The target is the immunity protein Imm1 from Nonomuraea, possibly a single domain of it: MPELTADAAKTFITRLEQNFEDAGDWNVQPTLMLITVFAGQDPNTPGTLGVTPVFPSDWISDGQLVADALAAAGPPMLCPLVPEELQVVAVAVAYEAKVLEDPNFGKDARLLYCGLADGTLVGAGRVRGDEANVKTYAPDHPHDTTPAAVRRLAMAVLGGL

The starting design is a minibinder of 81 residues: MSELKEMIIEMIEIFKEQYPEEFEELKEELKEEGMDIDDFIDEAEEILEGNEKVLKAIRKEERKNPKLFIRSLLRYVKKRR

Backbone model:
């Protein structure tokens, strides 16, 4: 079975971020998502990908930092949540943070990071009220704590360590 | 009726419309667990409690692949038992 490509992941994450924006809510809980297909399907064929959410009670405590919860997560926690007929092809997280730099200091931002088997990361960011920006990061990119945790978790779940 | 329960019912109806044979299989699997579809809806609501905004945000993707969503949700219900 082919791996999910960075280009296909970017298209999916762009759409997924827009769905969060179209829902219109802020103050949404950090959302851990397993990106899945039916086993045997090509994840790069349009329309095959689905989202299996990992509900907050399974992976993150109230007030816990997203990066700490991601660092504690792993295959023993996540693999039992996946039906036998599905295969995980990426791991993604959506969460909110305060912007720490001018000119947007103190504004809310939505961030999505999607990790692939080879350590590639697709990131989407939107300052509240602005347009989204979506980027792909090479496996060796020096990430901050949260996106680094997503990359590590995805590689562990997908067996790409 | 809560907004969360309405969303769960909507997803089940979309699944039933698109995959009627798989819907009958779901009912048989639930029966093996001692449940009917209403019990499944109630269990799903408990699992998703407090995640209304999350479900709202992802439901466009879930509506495109209702079979994936329903299979995942059934796994959660079985895990709790």
């Amino acid at each position: 079975m082919p791996e999910l490509t960075a280009d296909a992941a970017k298209t999916f994450i762009t759409r997924l971020e827009q769905n969060f924006e179209d829902a219109g809510d802020w103050n949404v809980q950090p959302t851990l998502m397993l990106i899945t297909v039916f086993a045997g399907q090509d994840p790069n064929t349009p329309g095959t990908l689905g989202v299996t959410p990992v509900f907050p009670s399974d992976w993150i405590s109230d007030g816990q930092l997203v990066a700490d919860a991601l660092a504690a997560a792993g295959p023993p926690m996540l693999c039992p949540l996946v039906p036998e007929e599905l295969q995980v092809v990426a791991v993604a997280v959506a969460y909110e943070a305060k912007v720490l730099e001018d000119p947007n200091f103190g504004k809310d931002a939505r961030l999505l990071y999607c990790g692939l088997a080879d350590g590639t990361l697709v990131g989407a960011g939107r300052v509240r009220g602005d347009e989204a920006n979506v980027k792909t990061y090479a496996p060796d990119h020096p990430h901050d704590t949260t996106p680094a945790a997503v990359r590590r978790l995805a590689m562990a779940v997908l067996g790409g360590l | 009726m809560s907004e969360l329960k309405e969303m769960i019912i909507e997803m089940i109806e979309i699944f039933k419309e698109q995959y009627p044979e798989e819907f009958e299989e779901l009912k048989e699997e639930l029966k093996e667990e001692g449940m009917d579809i209403d019990d499944f809806i109630d269990e799903a609501e408990e699992i998703l409690e407090g995640n209304e905004k999350v479900l709202k945000a992802i439901r466009k993707e879930e509506r495109k692949n209702p079979k994936l969503f329903i299979r995942s949700l059934l796994r959660y219900v079985k895990k709790r038992r």

The binder meets the target mainly through its fourth and fifth helices. Helix 4 lies against the target's Phe12, Phe20 and Pro53, with the charged Arg15, Asp22 and Asp25 alongside. Helix 5 runs past the target's Phe38 and Thr52 to the stretch from Pro80 to Leu86, while the end of helix 3 and the following loop cover the target's Phe55.

All structures and changes in binding described here are predicted, and none is measured. Each step alters the parent sequence, meaning the best design up to that point.

## Step 1: positions 51, 61 and 64

With glutamate in place of Asn51, aspartate in place of Glu61 and isoleucine in place of Lys64, the modelled interaction is essentially unchanged. Glu51 keeps the loop's contacts. The shorter Asp61 retains the salt bridge to target Arg15 but leaves target Phe12, which Ile64 now touches. Removing the lysine also removes a like charge near Arg15. Gains and losses may cancel, and the parent sequence stays.

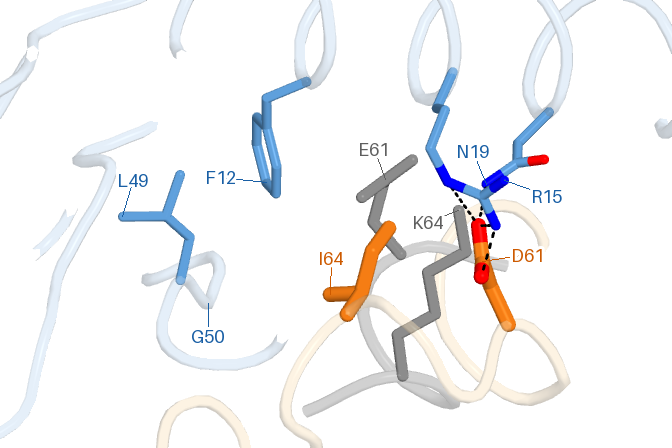
Aspartate in place of Glu61 and isoleucine in place of Lys64 near target Phe12, Arg15 and Asn19, with the old binder laid onto the new pose (old side chains gray, new ones orange, target residues blue). These views use one predicted model apiece and draw its polar contacts as dashes; the discussion ignores those that don't recur across predictions.

## Step 2: positions 53 and 67

Tyrosine in place of Lys53 and valine in place of Lys67 weaken the modelled interaction. Tyr53, on helix 4, reaches target Phe20 and Arg110 but gives up the lysine's hydrogen bonds to the backbone of target Trp26 and Asn27. Val67 only grazes target Phe38, and binder Lys56 loses its salt bridge to target Asp25. The acidic loop may suit lysine better than a ring. Neither change is kept.

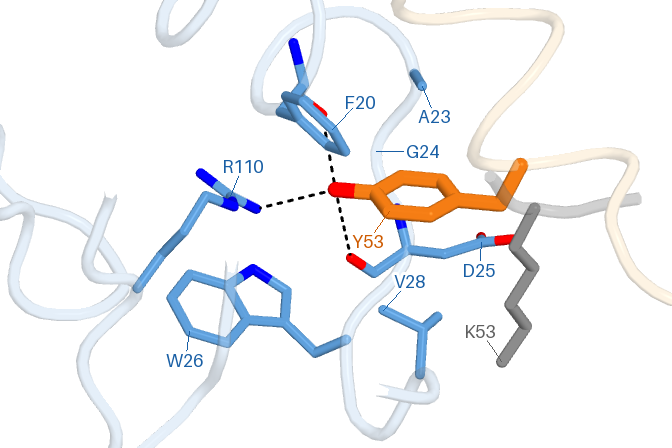
Tyrosine in place of Lys53, with target Phe20, Asp25, Trp26 and Arg110.

## Step 3: positions 48, 71 and 76

Phenylalanine in place of Leu48, lysine in place of Arg71 and aspartate in place of Tyr76 give a weaker modelled interaction and are discarded. The variant cannot be placed reliably. In the parent sequence, Leu48 and Tyr76 both rest against target Phe55, and Tyr76 hydrogen-bonds to target Asp58. Aspartate would remove the ring and could repel Asp58.

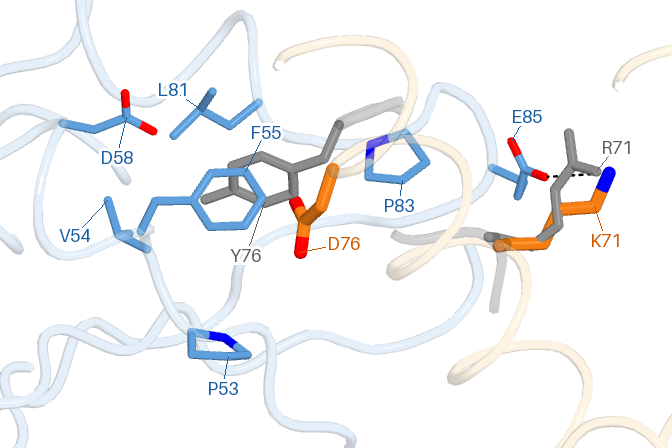
Aspartate in place of Tyr76 and lysine in place of Arg71, with target Phe55, Asp58, Leu81 and Glu85.

## Step 4: positions 50 and 61

Glutamate in place of Gly50 and aspartate in place of Glu61 make the modelled interaction much weaker, leaving no dependable pose. Both are dropped. Since Asp61 was tolerated in step 1, albeit beside Ile64, suspicion falls partly on the loop. Gly50 hydrogen-bonds to target Gln29 through its backbone, possibly in a conformation that glutamate resists.

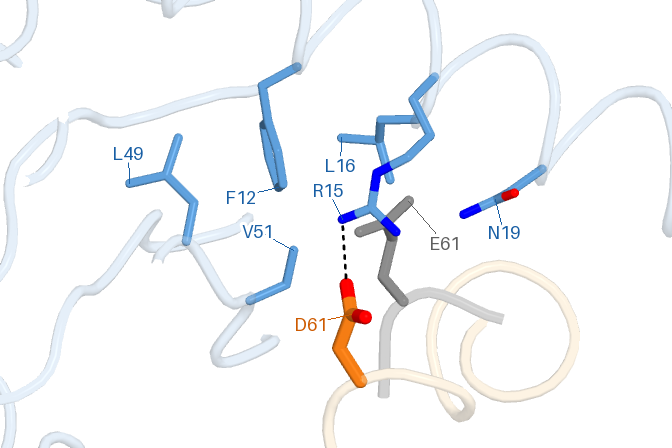
Aspartate in place of Glu61, with target Phe12, Arg15 and Asn19.

## Step 5: positions 58 and 61

With leucine in place of Ile58 and glutamine in place of Glu61, the modelled interaction gets stronger. Leu58 keeps target Phe20 and Pro53 and adds target Val51. Gln61 gives up target Arg15 and Asn19, but also reaches Val51 and hydrogen-bonds to the backbone of target Leu49. Fuller coverage of this hydrophobic patch plausibly helps. Both changes enter the parent sequence.

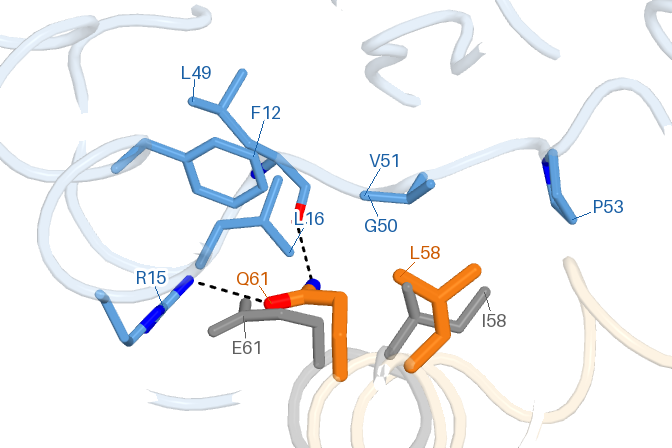
Glutamine in place of Glu61 and leucine in place of Ile58, with target Phe12, Leu49, Val51 and Pro53.

## Step 6: positions 51, 54 and 65

Serine in place of Asn51, alanine in place of Val54 and valine in place of Asn65 leave the modelled interaction weaker. Ser51 loses the loop's contact with target Phe55, and Ala54 meets target Thr31 with a smaller side chain. Position 65 is marginal before and after. Less buried surface is a likely cause, and the variant is set aside.

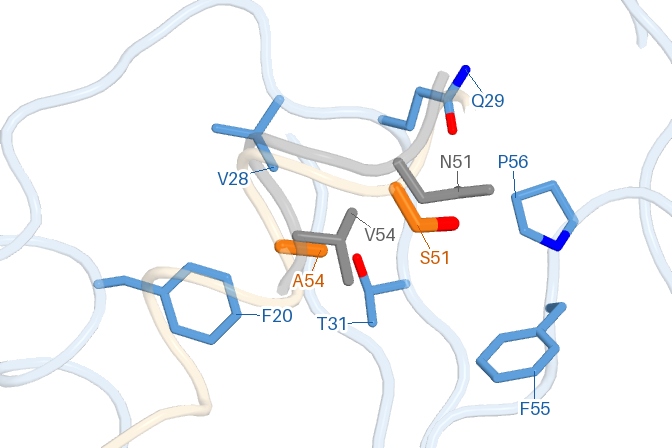
Alanine in place of Val54 and serine in place of Asn51, with target Gln29, Thr31, Phe55 and Pro56.

## Step 7: positions 60, 61 and 71

Isoleucine in place of Lys60 and tyrosine in place of both Gln61 and Arg71 weaken the modelled interaction sharply. The binder's position becomes uncertain, and the parent sequence stands. Isoleucine cannot reproduce the salt bridge from Lys60 to target Asp22, and Tyr61 may be too large for the space beside target Phe12 and Val51.

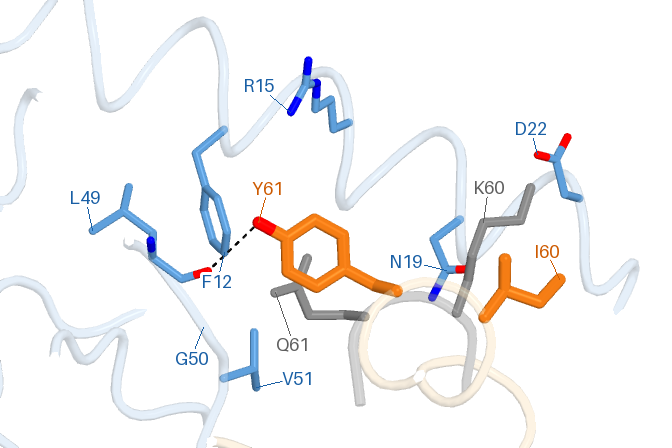
Tyrosine in place of Gln61 and isoleucine in place of Lys60, with target Phe12, Asn19, Asp22 and Val51.

## Step 8: positions 68, 75 and 79

With valine in place of Leu68, glutamine in place of Arg75 and tyrosine in place of Lys79, the modelled interaction is far weaker and no trustworthy complex emerges. Helix 5 loses two positive charges: Arg75 had hydrogen-bonded to the backbone of target Pro80, and Lys79 had paired with target Asp58. Their loss may matter more than shortening Leu68. None is retained.

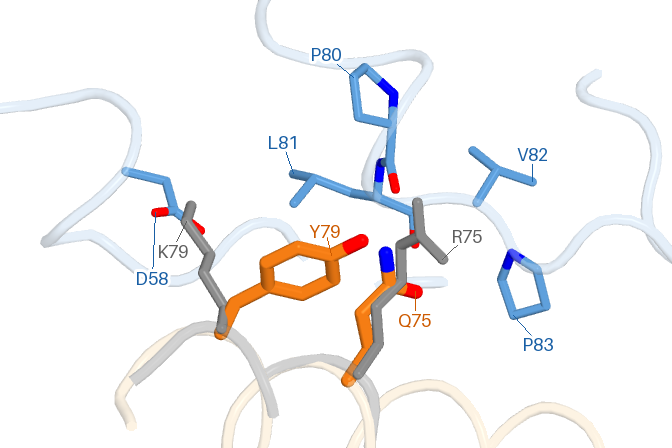
Glutamine in place of Arg75 and tyrosine in place of Lys79 near target Asp58, Pro80 and Leu81, with the variant laid onto the earlier pose.

## Step 9: positions 71 and 76

Lysine in place of Arg71 and methionine in place of Tyr76 leave the modelled interaction about level, so the parent sequence holds. Lys71 forms a salt bridge with target Glu85, which the arginine only brushes in this parent. Met76 still covers target Phe55 but loses target Leu81 and the tyrosine's hydrogen bonds. One change may offset the other.

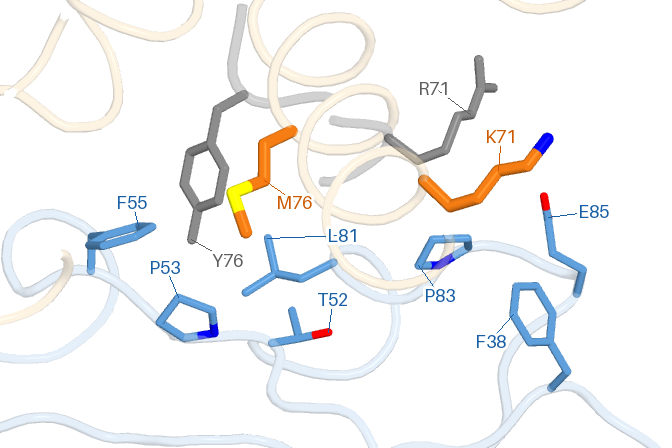
Methionine in place of Tyr76 and lysine in place of Arg71, with target Phe55, Leu81 and Glu85.

## Step 10: positions 60 and 71

Phenylalanine in place of Lys60 and asparagine in place of Arg71 produce a much weaker modelled interaction, without a credible pose, and are rejected. As in step 7, the positive charges facing target Asp22 and Glu85 disappear together. Charge complementarity probably matters, but neither step separates the two positions.

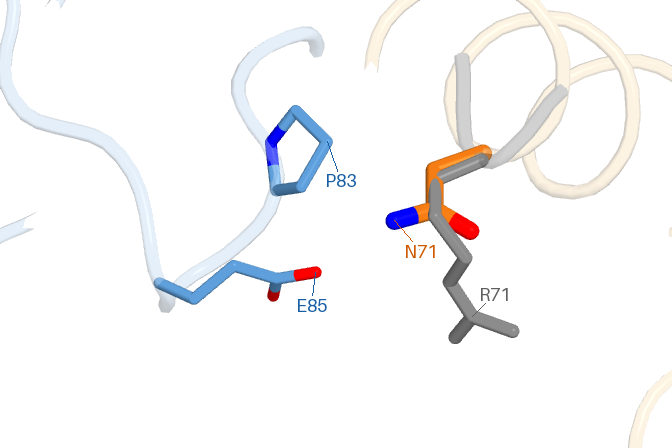
Asparagine in place of Arg71 near target Pro83 and Glu85, with the variant laid onto the earlier pose.

## Step 11: positions 61, 67 and 68

Glutamate in place of Gln61, glutamate in place of Lys67 and serine in place of Leu68 strengthen the modelled interaction. Glu61 recovers its salt bridge to target Arg15 and hydrogen bond to target Asn19. Glu67 stays against target Phe38, and Ser68 moves there from the leucine's contacts with target Gly50 and Leu86. The restored pairing may help, as may a smaller residue at 68. All three are carried forward.

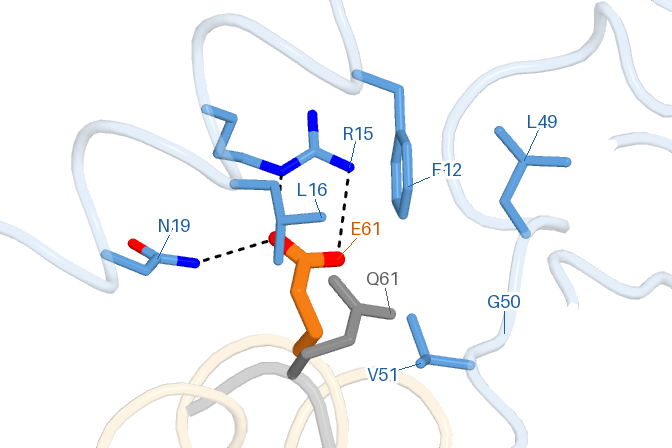
Glutamate in place of Gln61, with target Phe12, Arg15 and Asn19.

## Step 12: positions 71 and 79

Lysine in place of Arg71 and arginine in place of Lys79 make no appreciable difference to the modelled interaction and are not adopted. Lys71 preserves the salt bridge to target Glu85, suggesting that either basic residue serves. Arg79 stays on target Leu81 but lacks the lysine's pairing with target Asp58.

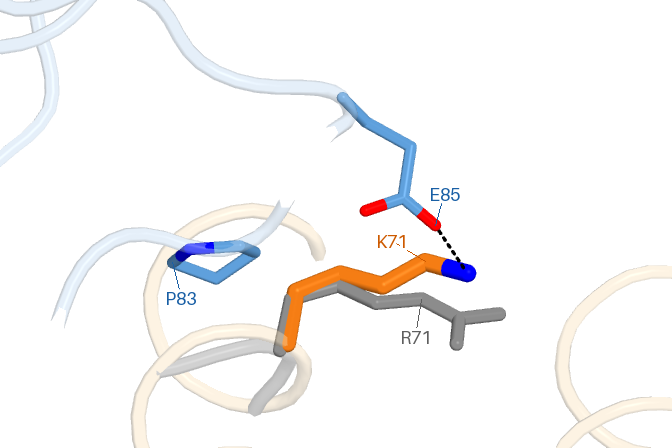
Lysine in place of Arg71, with target Pro83 and Glu85.

## Step 13: positions 47 and 79

With leucine in place of Ile47 and arginine in place of Lys79, the modelled interaction becomes stronger, and both join the parent sequence. Arg79 again forgoes target Asp58 but now lies across target Pro80 as well as Leu81. Leu47, on helix 3, draws back from target Phe55, while binder Glu62 gains target Val51. Arg79 brought no gain alongside Lys71 in step 12, and these contacts do not clearly explain the difference.

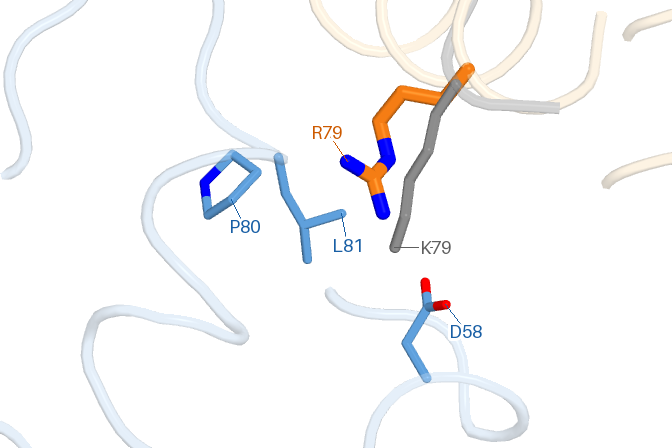
Arginine in place of Lys79, with target Asp58, Pro80 and Leu81.

## Step 14: positions 51 and 72

Glutamine in place of Asn51 and threonine in place of Ser72 yield a weaker modelled interaction and are not kept. Locally little seems lost: Gln51 adds a hydrogen bond to target Gln29, and Thr72 maintains the one to target Thr52. However, binder Gly50 and Tyr76 lose their bonds to target Gln29 and Asp58, so the added bulk may shift the fit.

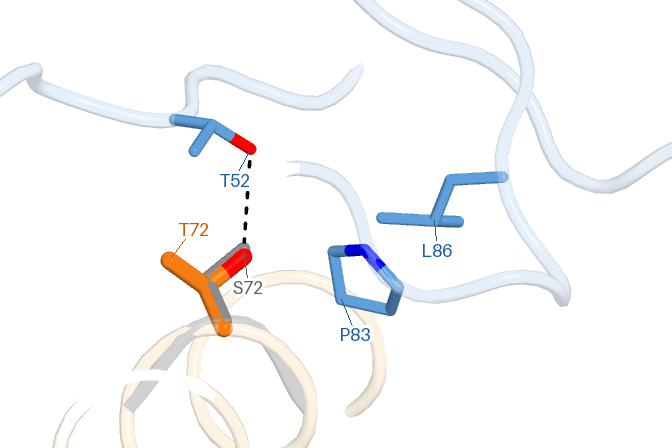
Threonine in place of Ser72, with target Thr52, Pro83 and Leu86.

## Step 15: positions 61 and 79

Aspartate in place of Glu61 and histidine in place of Arg79 greatly weaken the modelled interaction, and the binding mode is unresolved. Asp61 may fall short of target Phe12, without Ile64 to compensate as it perhaps did in step 1. Histidine, shorter and mostly neutral, may cover target Pro80 and Leu81 poorly. The parent sequence remains.

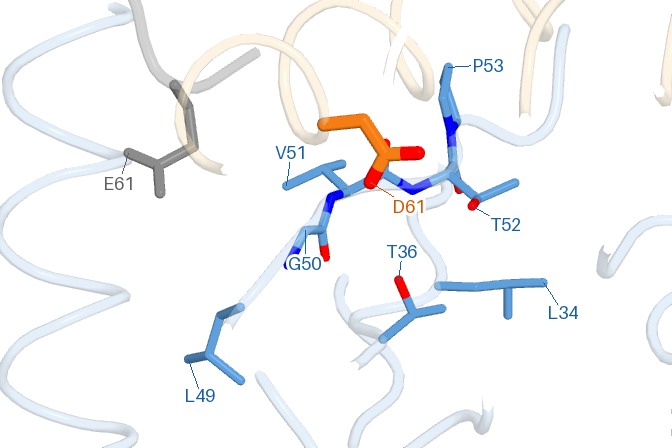
Aspartate in place of Glu61, with target Leu49, Val51 and Pro53, the variant being laid onto the earlier pose.

## Step 16: positions 68 and 72

With phenylalanine in place of both Ser68 and Ser72, the modelled interaction is far weaker, and the pair is abandoned. No convincing pose is found. The serines sit directly against target Phe38 and Thr52, so two rings probably crowd helix 5 away from these strands. Phe72 also cannot supply the hydroxyl that bonds to Thr52.

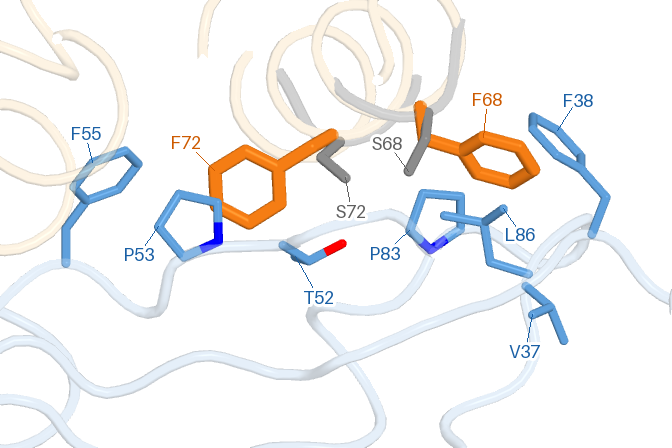
Phenylalanine in place of Ser68 and Ser72 near target Phe38, Thr52 and Leu86, with the variant laid onto the earlier pose.

## Step 17: positions 51, 72 and 75

Glutamine in place of Asn51, threonine in place of Ser72 and lysine in place of Arg75 weaken the modelled interaction and are dropped. Lys75 remains against target Leu81 and Pro83 but misses the hydrogen bond to the backbone of target Pro80. The other two changes already fared similarly in step 14, so the lysine's own cost is unclear.

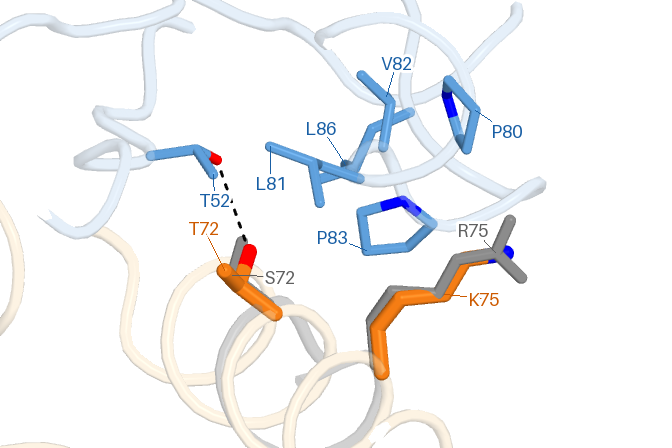
Lysine in place of Arg75 and threonine in place of Ser72, with target Thr52, Pro80, Leu81 and Pro83.

## Step 18: positions 54 and 58

Tyrosine in place of Val54 and phenylalanine in place of Leu58 make the modelled interaction much weaker. Both rings add contacts, Tyr54 with target Pro53 and Phe55, and Phe58 with target Leu16, Thr31 and Met33. Yet binder Gly50 and Lys53 lose their hydrogen bonds to the target's Trp26 to Gln29 loop. The rings may overfill the site and displace helix 4. Neither is retained.

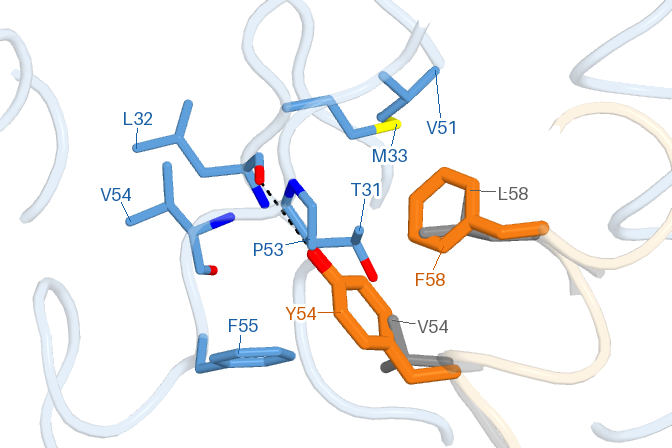
Phenylalanine in place of Leu58 and tyrosine in place of Val54, with target Thr31, Met33, Pro53 and Phe55.

## The resulting design

The best design overall comes from step 13: MSELKEMIIEMIEIFKEQYPEEFEELKEELKEEGMDIDDFIDEAEELLEGNEKVLKALRKEERKNPESFIRSLLRYVKRRR

It differs from the start by Leu47, Leu58, Glu67, Ser68 and Arg79. Its modelled interaction is much stronger than the starting design's, and its interface is predicted with confidence.

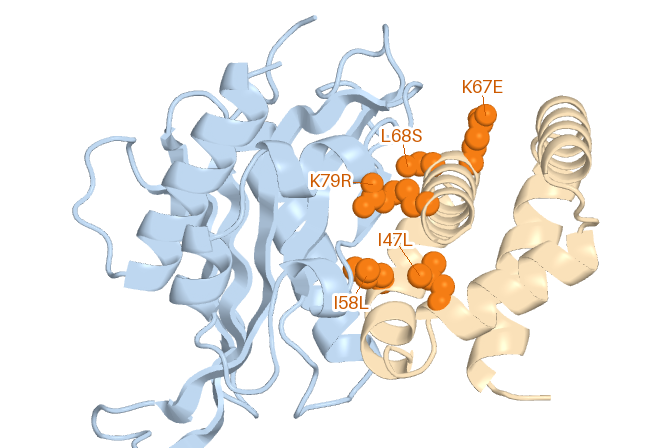
The final complex, with the target pale blue, the binder pale orange and the side chains that differ from the start as orange spheres.

## What the target favors

Because changes came in groups, preferences at single positions are inferences. On helix 4, the predictions favor medium aliphatic residues, Val54 against target Thr31 and Leu58 against target Phe20, Val51 and Pro53. Around them they favor lysines at 53, 56 and 60 facing the target's Asp22 to Asn27 stretch, and Glu61 reaching target Phe12 and Arg15. The preceding loop does best with Gly50 and Asn51.

On helix 5, they favor serines at 68 and 72 against target Phe38 and Thr52, a basic residue at 71 for target Glu85, and arginines at 75 and 79 over target Pro80 and Leu81. Target Phe55 is covered by binder Leu48 and Tyr76, with methionine a possible alternative at 76.

The predictions argue against pairs of aromatic rings at 54 and 58 or at 68 and 72, an acid at 76, and stripping positive charge from 60 and 71 or from 75 and 79. They also disfavor extra contacts gained at the expense of the hydrogen bonds to the target's Trp26 to Gln29 loop.